# Minibinder design against a muconolactone Delta-isomerase family protein

Target, an Aurantimicrobium protein or possibly one domain of it: MSEFMVISTFKPGTDMSDVMKVVEEEKLKVKELQAAGRMGQIFLAVPQGKVFINLDAEDAVAAEAAVKELPMSAWWDLEVFTLSGKA

Starting binder, 88 residues: SEKKEELKKNIIILLILAIEYNKDDDDVEVEFIVDEKSPEFAEKINELKEKAKEFPGDKEKIFEFAEEFVDNLDEDELLSIFGFEDDS

This is the structural model for those sequences.
């Protein structure tokens, strides 16, 4: 298991009404993944319009797949970064 | 400009997420990152979070609060908080 940071950026033209329909499901899925130890802390970078998601996964593909379990990932462009660990 | 309007939409979405994540006693682990150069912005966000707790399950009300919050930010606040100074 390795540690990753996935940076999610909302795509242009995101439909606000569609986002509102999935917010509750998004929260429930985040709780599920955090309880399972697959997802760590989430950081909301409001000024930059980005969501930083910490993950523990086998590899970068698995980390990205975990983020794609979130319904809001349909509106995100994802960048995956391998973390070398905490000091 | 169009980039500025898209940024406002993203801010509204993130505010809605922050409110929904903190709505119940079942907290998800979410940190809210705000530039400390704008402490008034951080206080306004905390006010939104507290106000939203008065309307649990009312997603339209929460959306209205977030949209009003962003609409009440003036040009100087947007530029200071979001770091673009150079577009006409």

The site comprised a helical stretch of the target from Met16 to Gln34, strands containing Phe10, Gln41 to Ala45 and Gly49 to Val51, and neighbours including Pro12, Val46, Pro47 and Met72. All structures and changes in binding described here came from computation, not experiment.

Each candidate added binder mutations to the reference, the best design so far, and was compared with it. The first reference was the starting binder, whose position on the target was too uncertain to assign contacts.

## The binder's first helix, loop and strand

The first candidate combined p.Leu7Ser and p.Leu14Ile in helix 1, p.Asp26Thr in the following loop and p.Ile33Val in the strand. It was predicted to be tolerated, but no reliable pose emerged and the reference stayed.

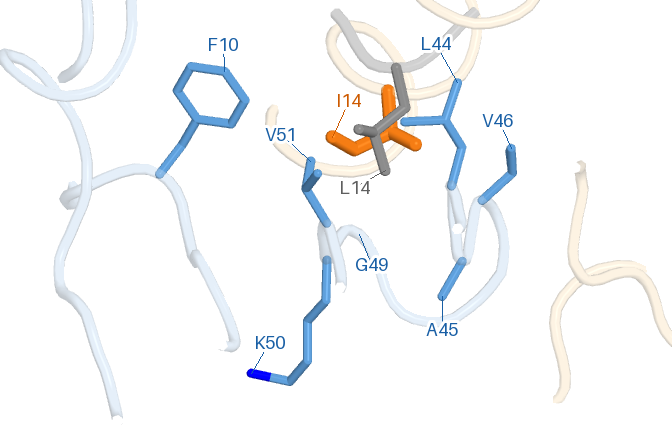
Binder p.Leu14Ile near target Phe10, Leu44 and Val46, with the old side chain gray, the new one orange and target residues blue. The close-ups each come from a single predicted structure, whose polar contacts are dashed; some don't hold up in repeat predictions, and the text doesn't count them.

The strand mutation p.Ile33Leu was tried alone. The ranking was essentially unchanged, and this swap between hydrophobic isomers left the placement unresolved.

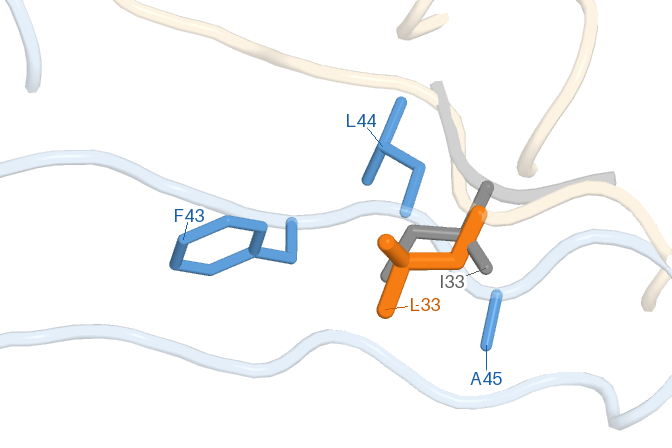
Binder p.Ile33Leu beside target Phe43, Leu44 and Ala45.

In the loop, p.Asp26Pro replaced an acid with a rigid ring. It ranked worse. Proline may have restricted the loop unfavourably, though there was no dependable pose to check.

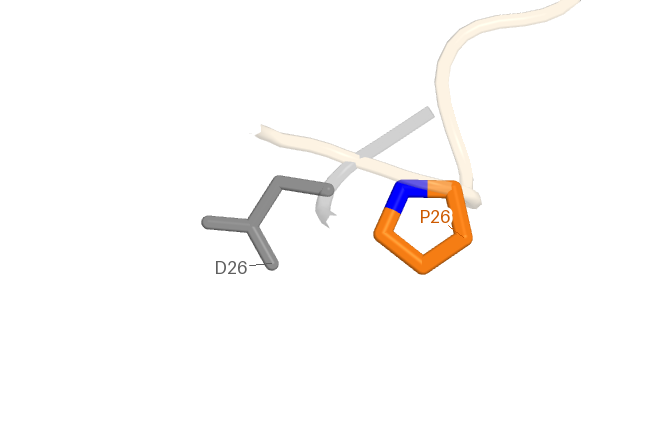
Binder p.Asp26Pro, with the old binder laid onto the new pose and no target residue close enough to draw.

Next came p.Tyr21Phe in helix 1, p.Val30Ile in the loop, p.Glu47Lys in helix 2 and p.Phe63Leu in helix 3. The candidate ranked about level with the reference, still lacked a settled pose, and was not kept.

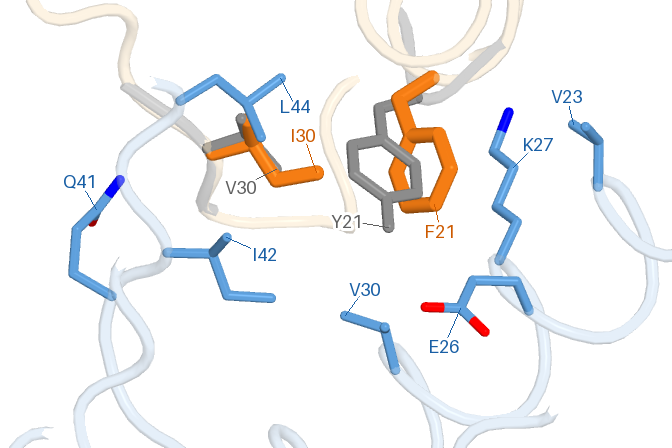
Binder p.Tyr21Phe and p.Val30Ile near target Glu26, Lys27, Ile42 and Leu44.

Helix 1 received aromatic side chains through p.Leu14Tyr and p.Glu20His. The pair was predicted to be damaging, with no trustworthy contacts to show why.

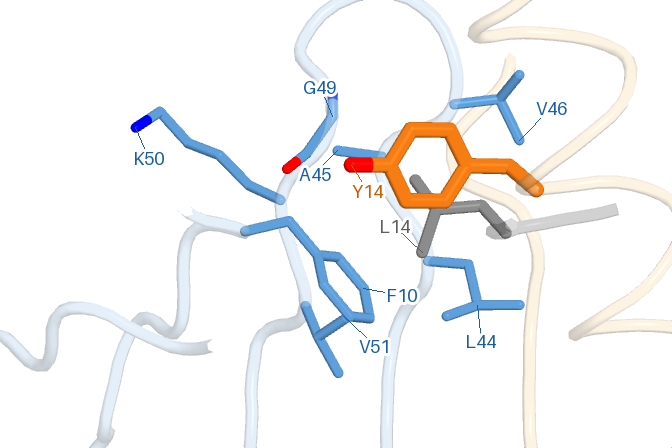
Binder p.Leu14Tyr near target Phe10, Val46 and Val51.

With p.Asn10Glu and p.Glu29Leu, helix 1 gained an acid and the loop lost one. This candidate was inferior by the score, and its placement remained uncertain.

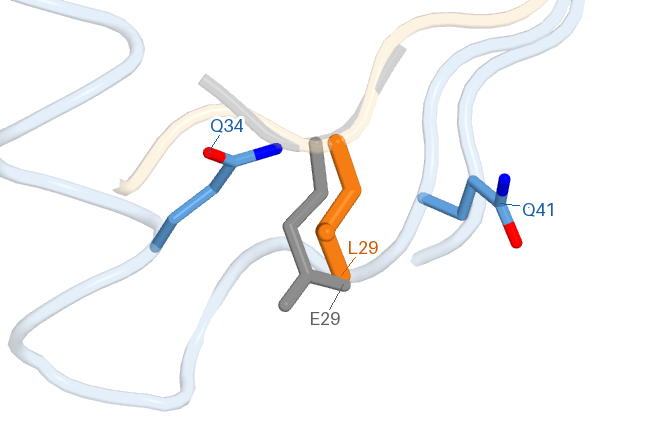
Binder p.Glu29Leu beside target Gln34 and Gln41.

Two charges were reversed by p.Glu20Arg in helix 1 and p.Glu31Lys in the strand. The result ranked worse, again without a pose that could explain it.

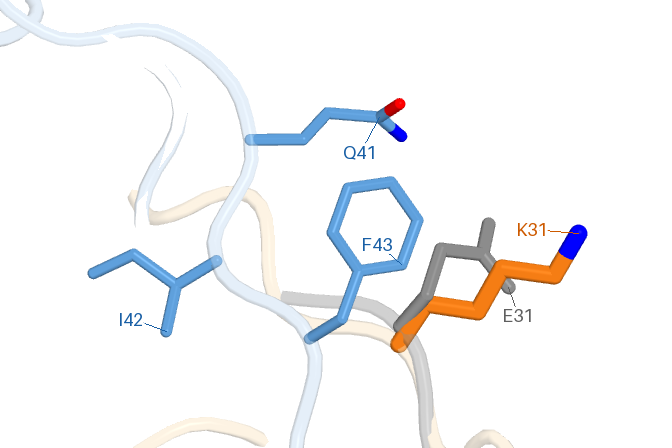
Binder p.Glu31Lys beside target Gln41, Ile42 and Phe43.

Another candidate joined p.Glu31Lys with p.Ile13Leu in helix 1 and p.Phe32Val in the strand. It was predicted to bind better and became the reference, now with a well-defined pose. Binder Leu13 lay against target Phe10, Met16 and Val19. Binder Lys31 touched target Gln41 and Phe43 and formed backbone hydrogen bonds with Ile42 and Leu44, while binder Val32 only grazed target Leu44 and Val46.

The binder had thus paired with a target strand and set its helix on a hydrophobic patch. Valine's preference for strands may have helped, but no mutation could be credited alone, and Lys31 had also appeared in the previous, lower-ranked candidate.

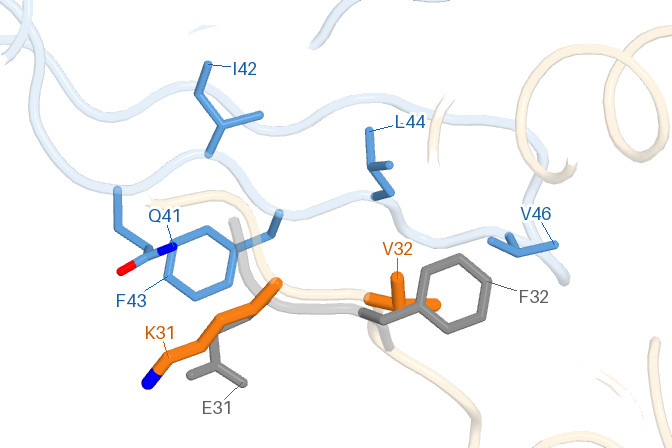
Binder p.Glu31Lys and p.Phe32Val along target Gln41 to Leu44 and Val46.

## The target's hydrophobic face and its rim

The mutations p.Leu17Ile and p.Tyr21Phe altered helix 1, where the leucine had touched target Met72 and the tyrosine target Lys27 and Leu44. The modelled interaction got stronger, and both were carried forward. Binder Ile17 reached target Phe10 and Leu44 as well as Met72, and binder Phe21 rested on target Glu26 and Lys27. Fuller packing of the hydrophobic patch was a plausible reason, although the two effects were not separated.

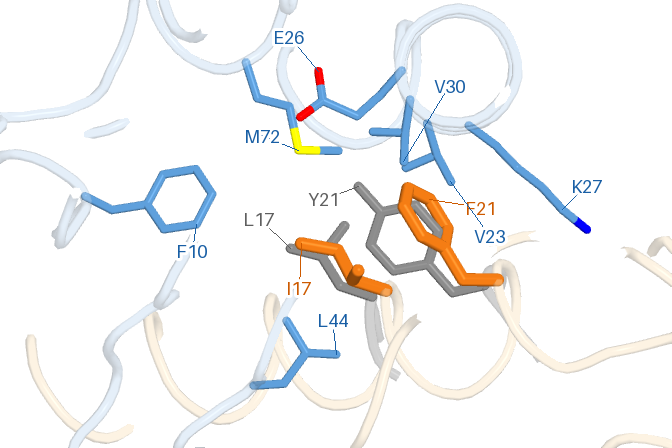
Binder p.Leu17Ile and p.Tyr21Phe among target Phe10, Glu26, Lys27, Leu44 and Met72.

The next set was p.Leu14Pro, p.Glu20Asp, p.Glu29Ile and p.Phe84Leu. Binder Leu14 had contacted target Val46, Gly49 and Lys50. Binder Glu20 had touched target Val23 and made a backbone hydrogen bond to Lys27, close to the like-charged Glu24. Binder Glu29 had met target Gln34 and Gln41, with hydrogen bonds to Gln34 and Ile42, whereas binder Phe84 had no lasting contact.

The candidate ranked far worse, and the pose became unreliable. Proline lacks the amide hydrogen needed within a helix, making position 14 the leading suspect, though the other mutations could have contributed.

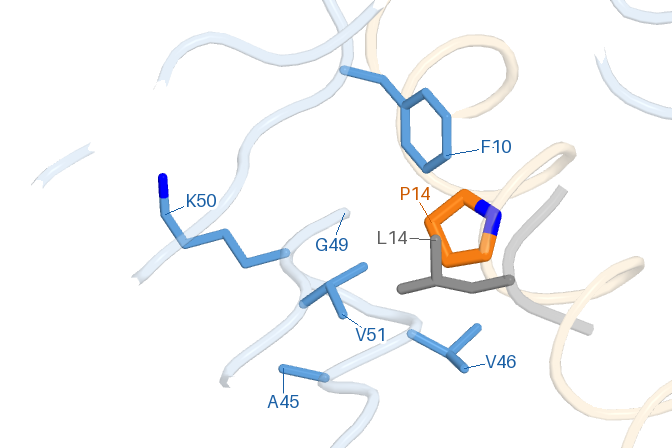
Binder p.Leu14Pro near target Phe10, Val46, Gly49 and Lys50.

Another candidate carried p.Asn10Gln, p.Asp26Gly, p.Ser38His and p.Phe63Met. The asparagine had touched target Gly49 and the phenylalanine target Met16 and Met20, while neither loop residue had a stable partner. The set was predicted to be advantageous and became the reference.

Binder Gln10 hydrogen-bonded to the backbone of target Phe10, binder Met63 kept both methionine contacts, and Gly26 and His38 made no persistent ones. Binder Leu13, Ile16 and Val32 gained packing on target Thr14, Met16 and Leu44, respectively, while binder Lys9 lost target Met16. Glutamine's longer reach and methionine's flexibility may have helped helix 1 settle.

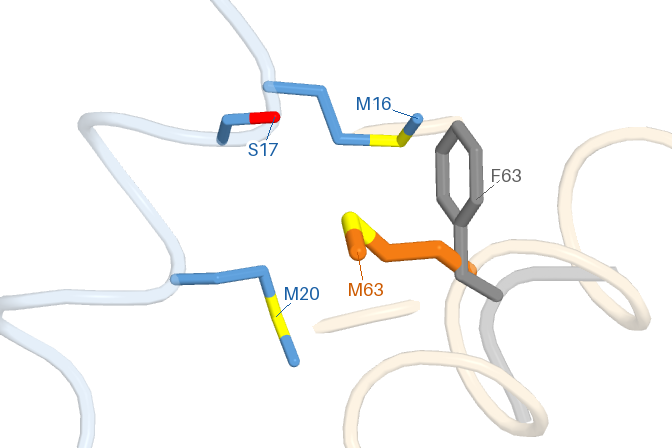
Binder p.Phe63Met beside target Met16, Ser17 and Met20.

The mutations p.Ile11Leu and p.Val28Leu changed residues that lay on target Val46 and on target Val30 and Lys31, respectively. The pair was predicted to bind worse. Both leucines kept those partners and binder Glu29 gained contact with target Gln41, but binder Met63 lost target Met16. These small shifts did not clearly explain the decline.

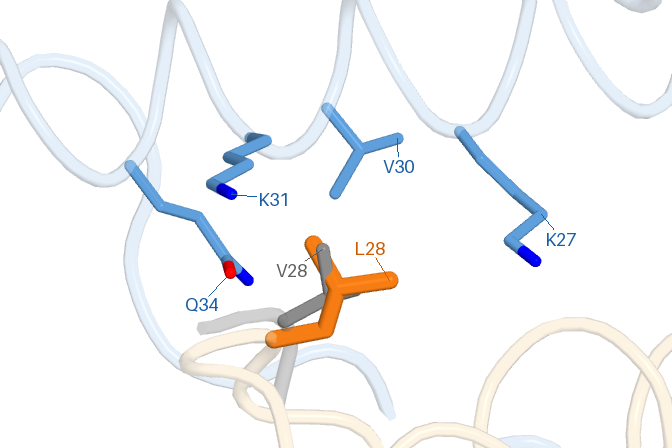
Binder p.Val28Leu near target Lys27, Val30, Lys31 and Gln34.

Then p.Leu14Glu, p.Asp24Tyr, p.Lys31Glu and p.Lys59His were combined. Binder Leu14 had nestled among target Phe10, Val46, Gly49, Lys50 and Val51, and binder Asp24 had formed a salt bridge with target Lys27. Binder Lys31 had paired with the target strand and touched Phe43, and binder Lys59 had lain on target Met20.

The modelled interaction got much weaker. Binder Glu14 retained only target Val46 and Gly49, Tyr24 lost the salt bridge, and binder Ile16 and Ile45 lost target Met16 and Val46, respectively. Strand pairing survived, and new bonds from binder His59 to target Glu24 and binder Glu20 to target Lys27 did not compensate. Placing a charge in the hydrophobic pocket was probably costly, although that mutation was not tested alone.

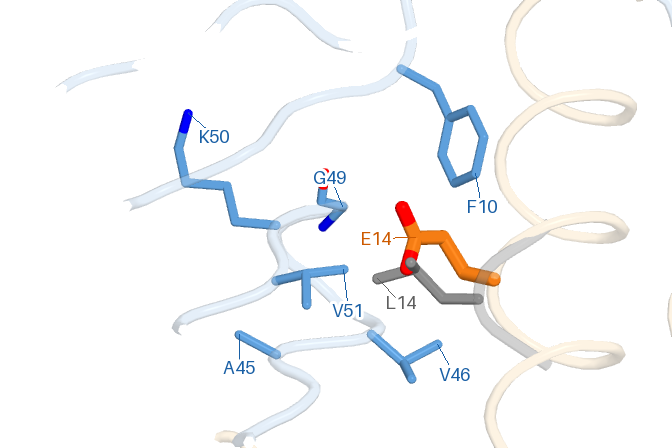
Binder p.Leu14Glu among target Phe10, Val46, Gly49 and Val51.

## Around target Val46, Pro47 and Lys27

In helix 4, p.Ile81Leu replaced a residue seated on target Pro47. It was inferior by the score. The leucine only brushed that ring, and binder Ile16 lost target Met16, suggesting that isoleucine's branching fitted better and helped hold the binder in place.

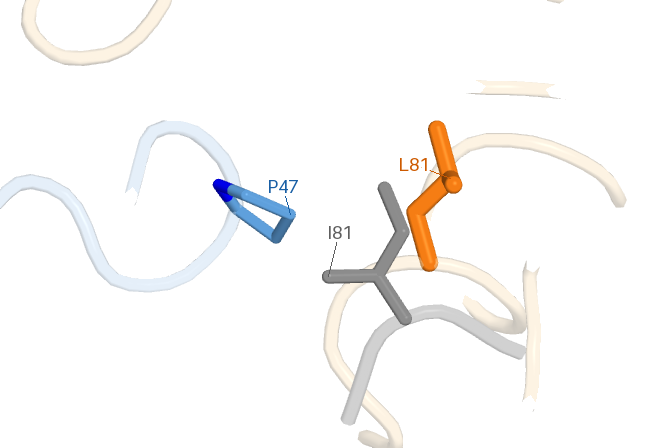
Binder p.Ile81Leu beside target Pro47.

Both residues changed by p.Ile11Trp and p.Leu15Val had contacted target Val46. The combination was predicted to be damaging. Binder Trp11 lay on target Val46 and Pro47 and hydrogen-bonded to their backbone, but Val15 scarcely reached Val46. Binder Val32, Ile45 and Ile81 lost target Leu44, Val46 and Pro47, respectively. The bulky ring may have displaced its neighbours, or the shorter valine may have left a gap.

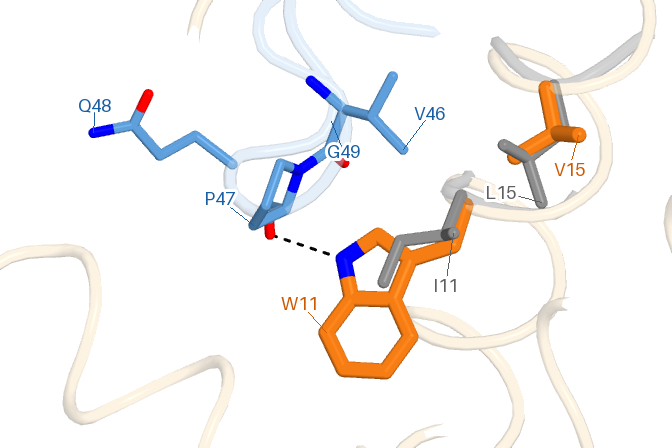
Binder p.Ile11Trp and p.Leu15Val beside target Val46 to Gly49.

The pair p.Glu6Asp and p.Leu14Ile changed a residue touching target Pro12 and the leucine in the pocket between target Phe10 and Val46. It was predicted to be tolerated, without displacing the reference. Binder Asp6 hardly reached Pro12, while binder Ile14 kept target Phe10, Val46 and Gly49 and traded Lys50 and Val51 for Leu44. The pocket apparently accepted either aliphatic isomer.

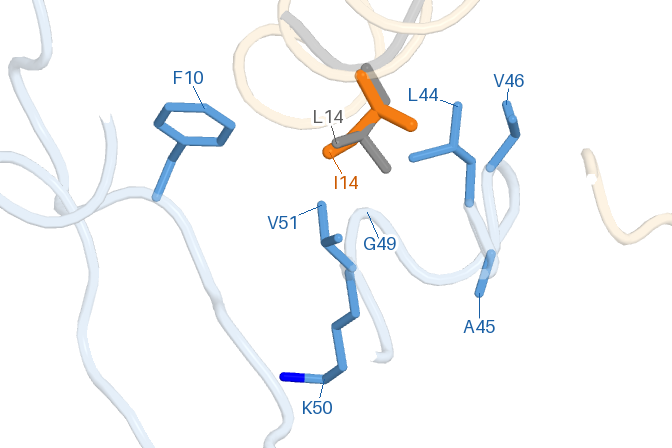
Binder p.Leu14Ile among target Phe10, Leu44, Val46 and Val51.

The single mutation p.Val28Pro changed the loop residue resting on target Val30 and Lys31. The modelled interaction got stronger, and proline was retained. It kept both contacts and added target Lys27, with which binder Asp27 now packed and formed a salt bridge. Binder Met63 also reached target Ser17. The ring probably held the loop in a shape suited to the target helix.

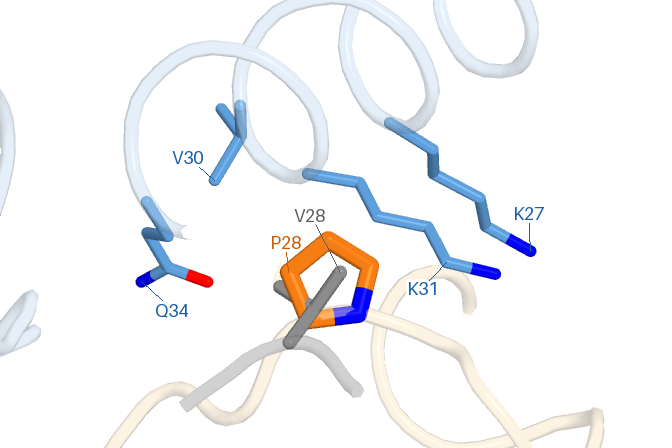
Binder p.Val28Pro against target Lys27, Val30 and Lys31.

With p.Phe41Ile and p.Gly57Asp, a helix 2 residue lying on target Val46 and Pro47 changed alongside a loop glycine with no regular partner. The candidate was superior by the score and became the reference. Neither new residue held a consistent target contact, so the contacts did not explain the gain. An effect on the binder's own fold was possible.

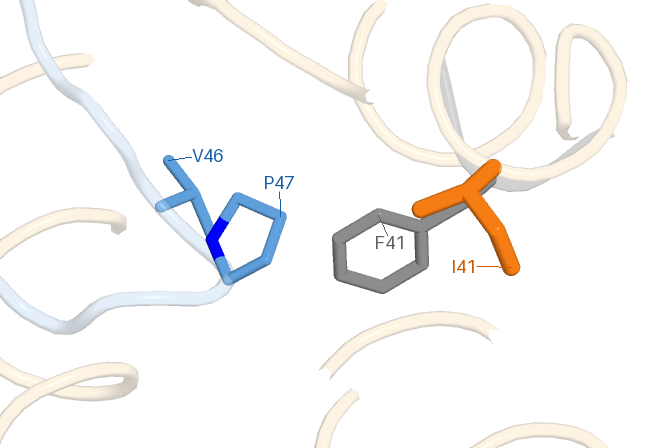
Binder p.Phe41Ile near target Val46 and Pro47.

## The complex and the target's preferences

That last candidate was the best overall, ranking far above the starting binder with a confidently predicted interface.

Final binder: SEKKEELKKQIILLLIIAIEFNKDDGDPEVKVIVDEKHPEIAEKINELKEKAKEFPDDKEKIMEFAEEFVDNLDEDELLSIFGFEDDS

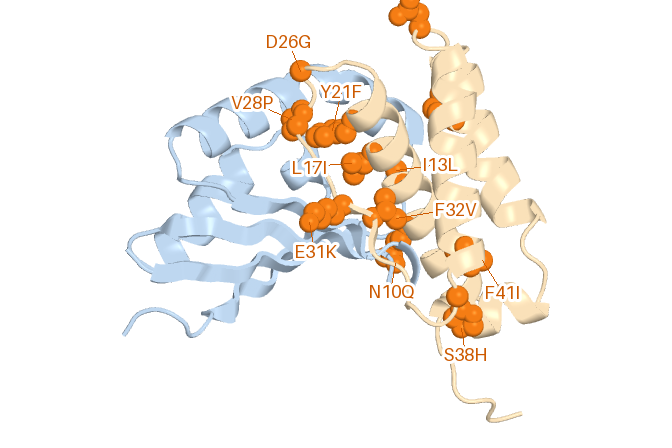
The whole final complex, with the target pale blue, the binder pale orange and side chains that differ from the start as orange spheres.

The predictions favoured aliphatic residues at binder positions 13, 14 and 17, covering the target patch around Phe10, Val19, Leu44, Val46 and Met72. Binder Lys31 and Ile33 paired with target Ile42 and Leu44 through the backbone, so strand geometry appeared central there. Binder Ile16, Ile62 and Met63 covered the target's Met16 and Met20 surface, while Ile11 and Ile45 met target Val46 and Ile81 met Pro47. At the rim, the favoured design had Gln10 reaching the backbone of target Phe10, and Phe21, Asp27 and Pro28 surrounding target Lys27.

The predictions argued against leucine at binder position 81 and, before a pose had formed, proline at 26. Proline, glutamate or tyrosine at 14, and the Trp11 and Val15 pairing, also looked worth avoiding, though each was seen only in a candidate with multiple mutations. Overall, the models favoured snug aliphatic packing, an intact strand pairing and a shaped loop with an acid beside target Lys27.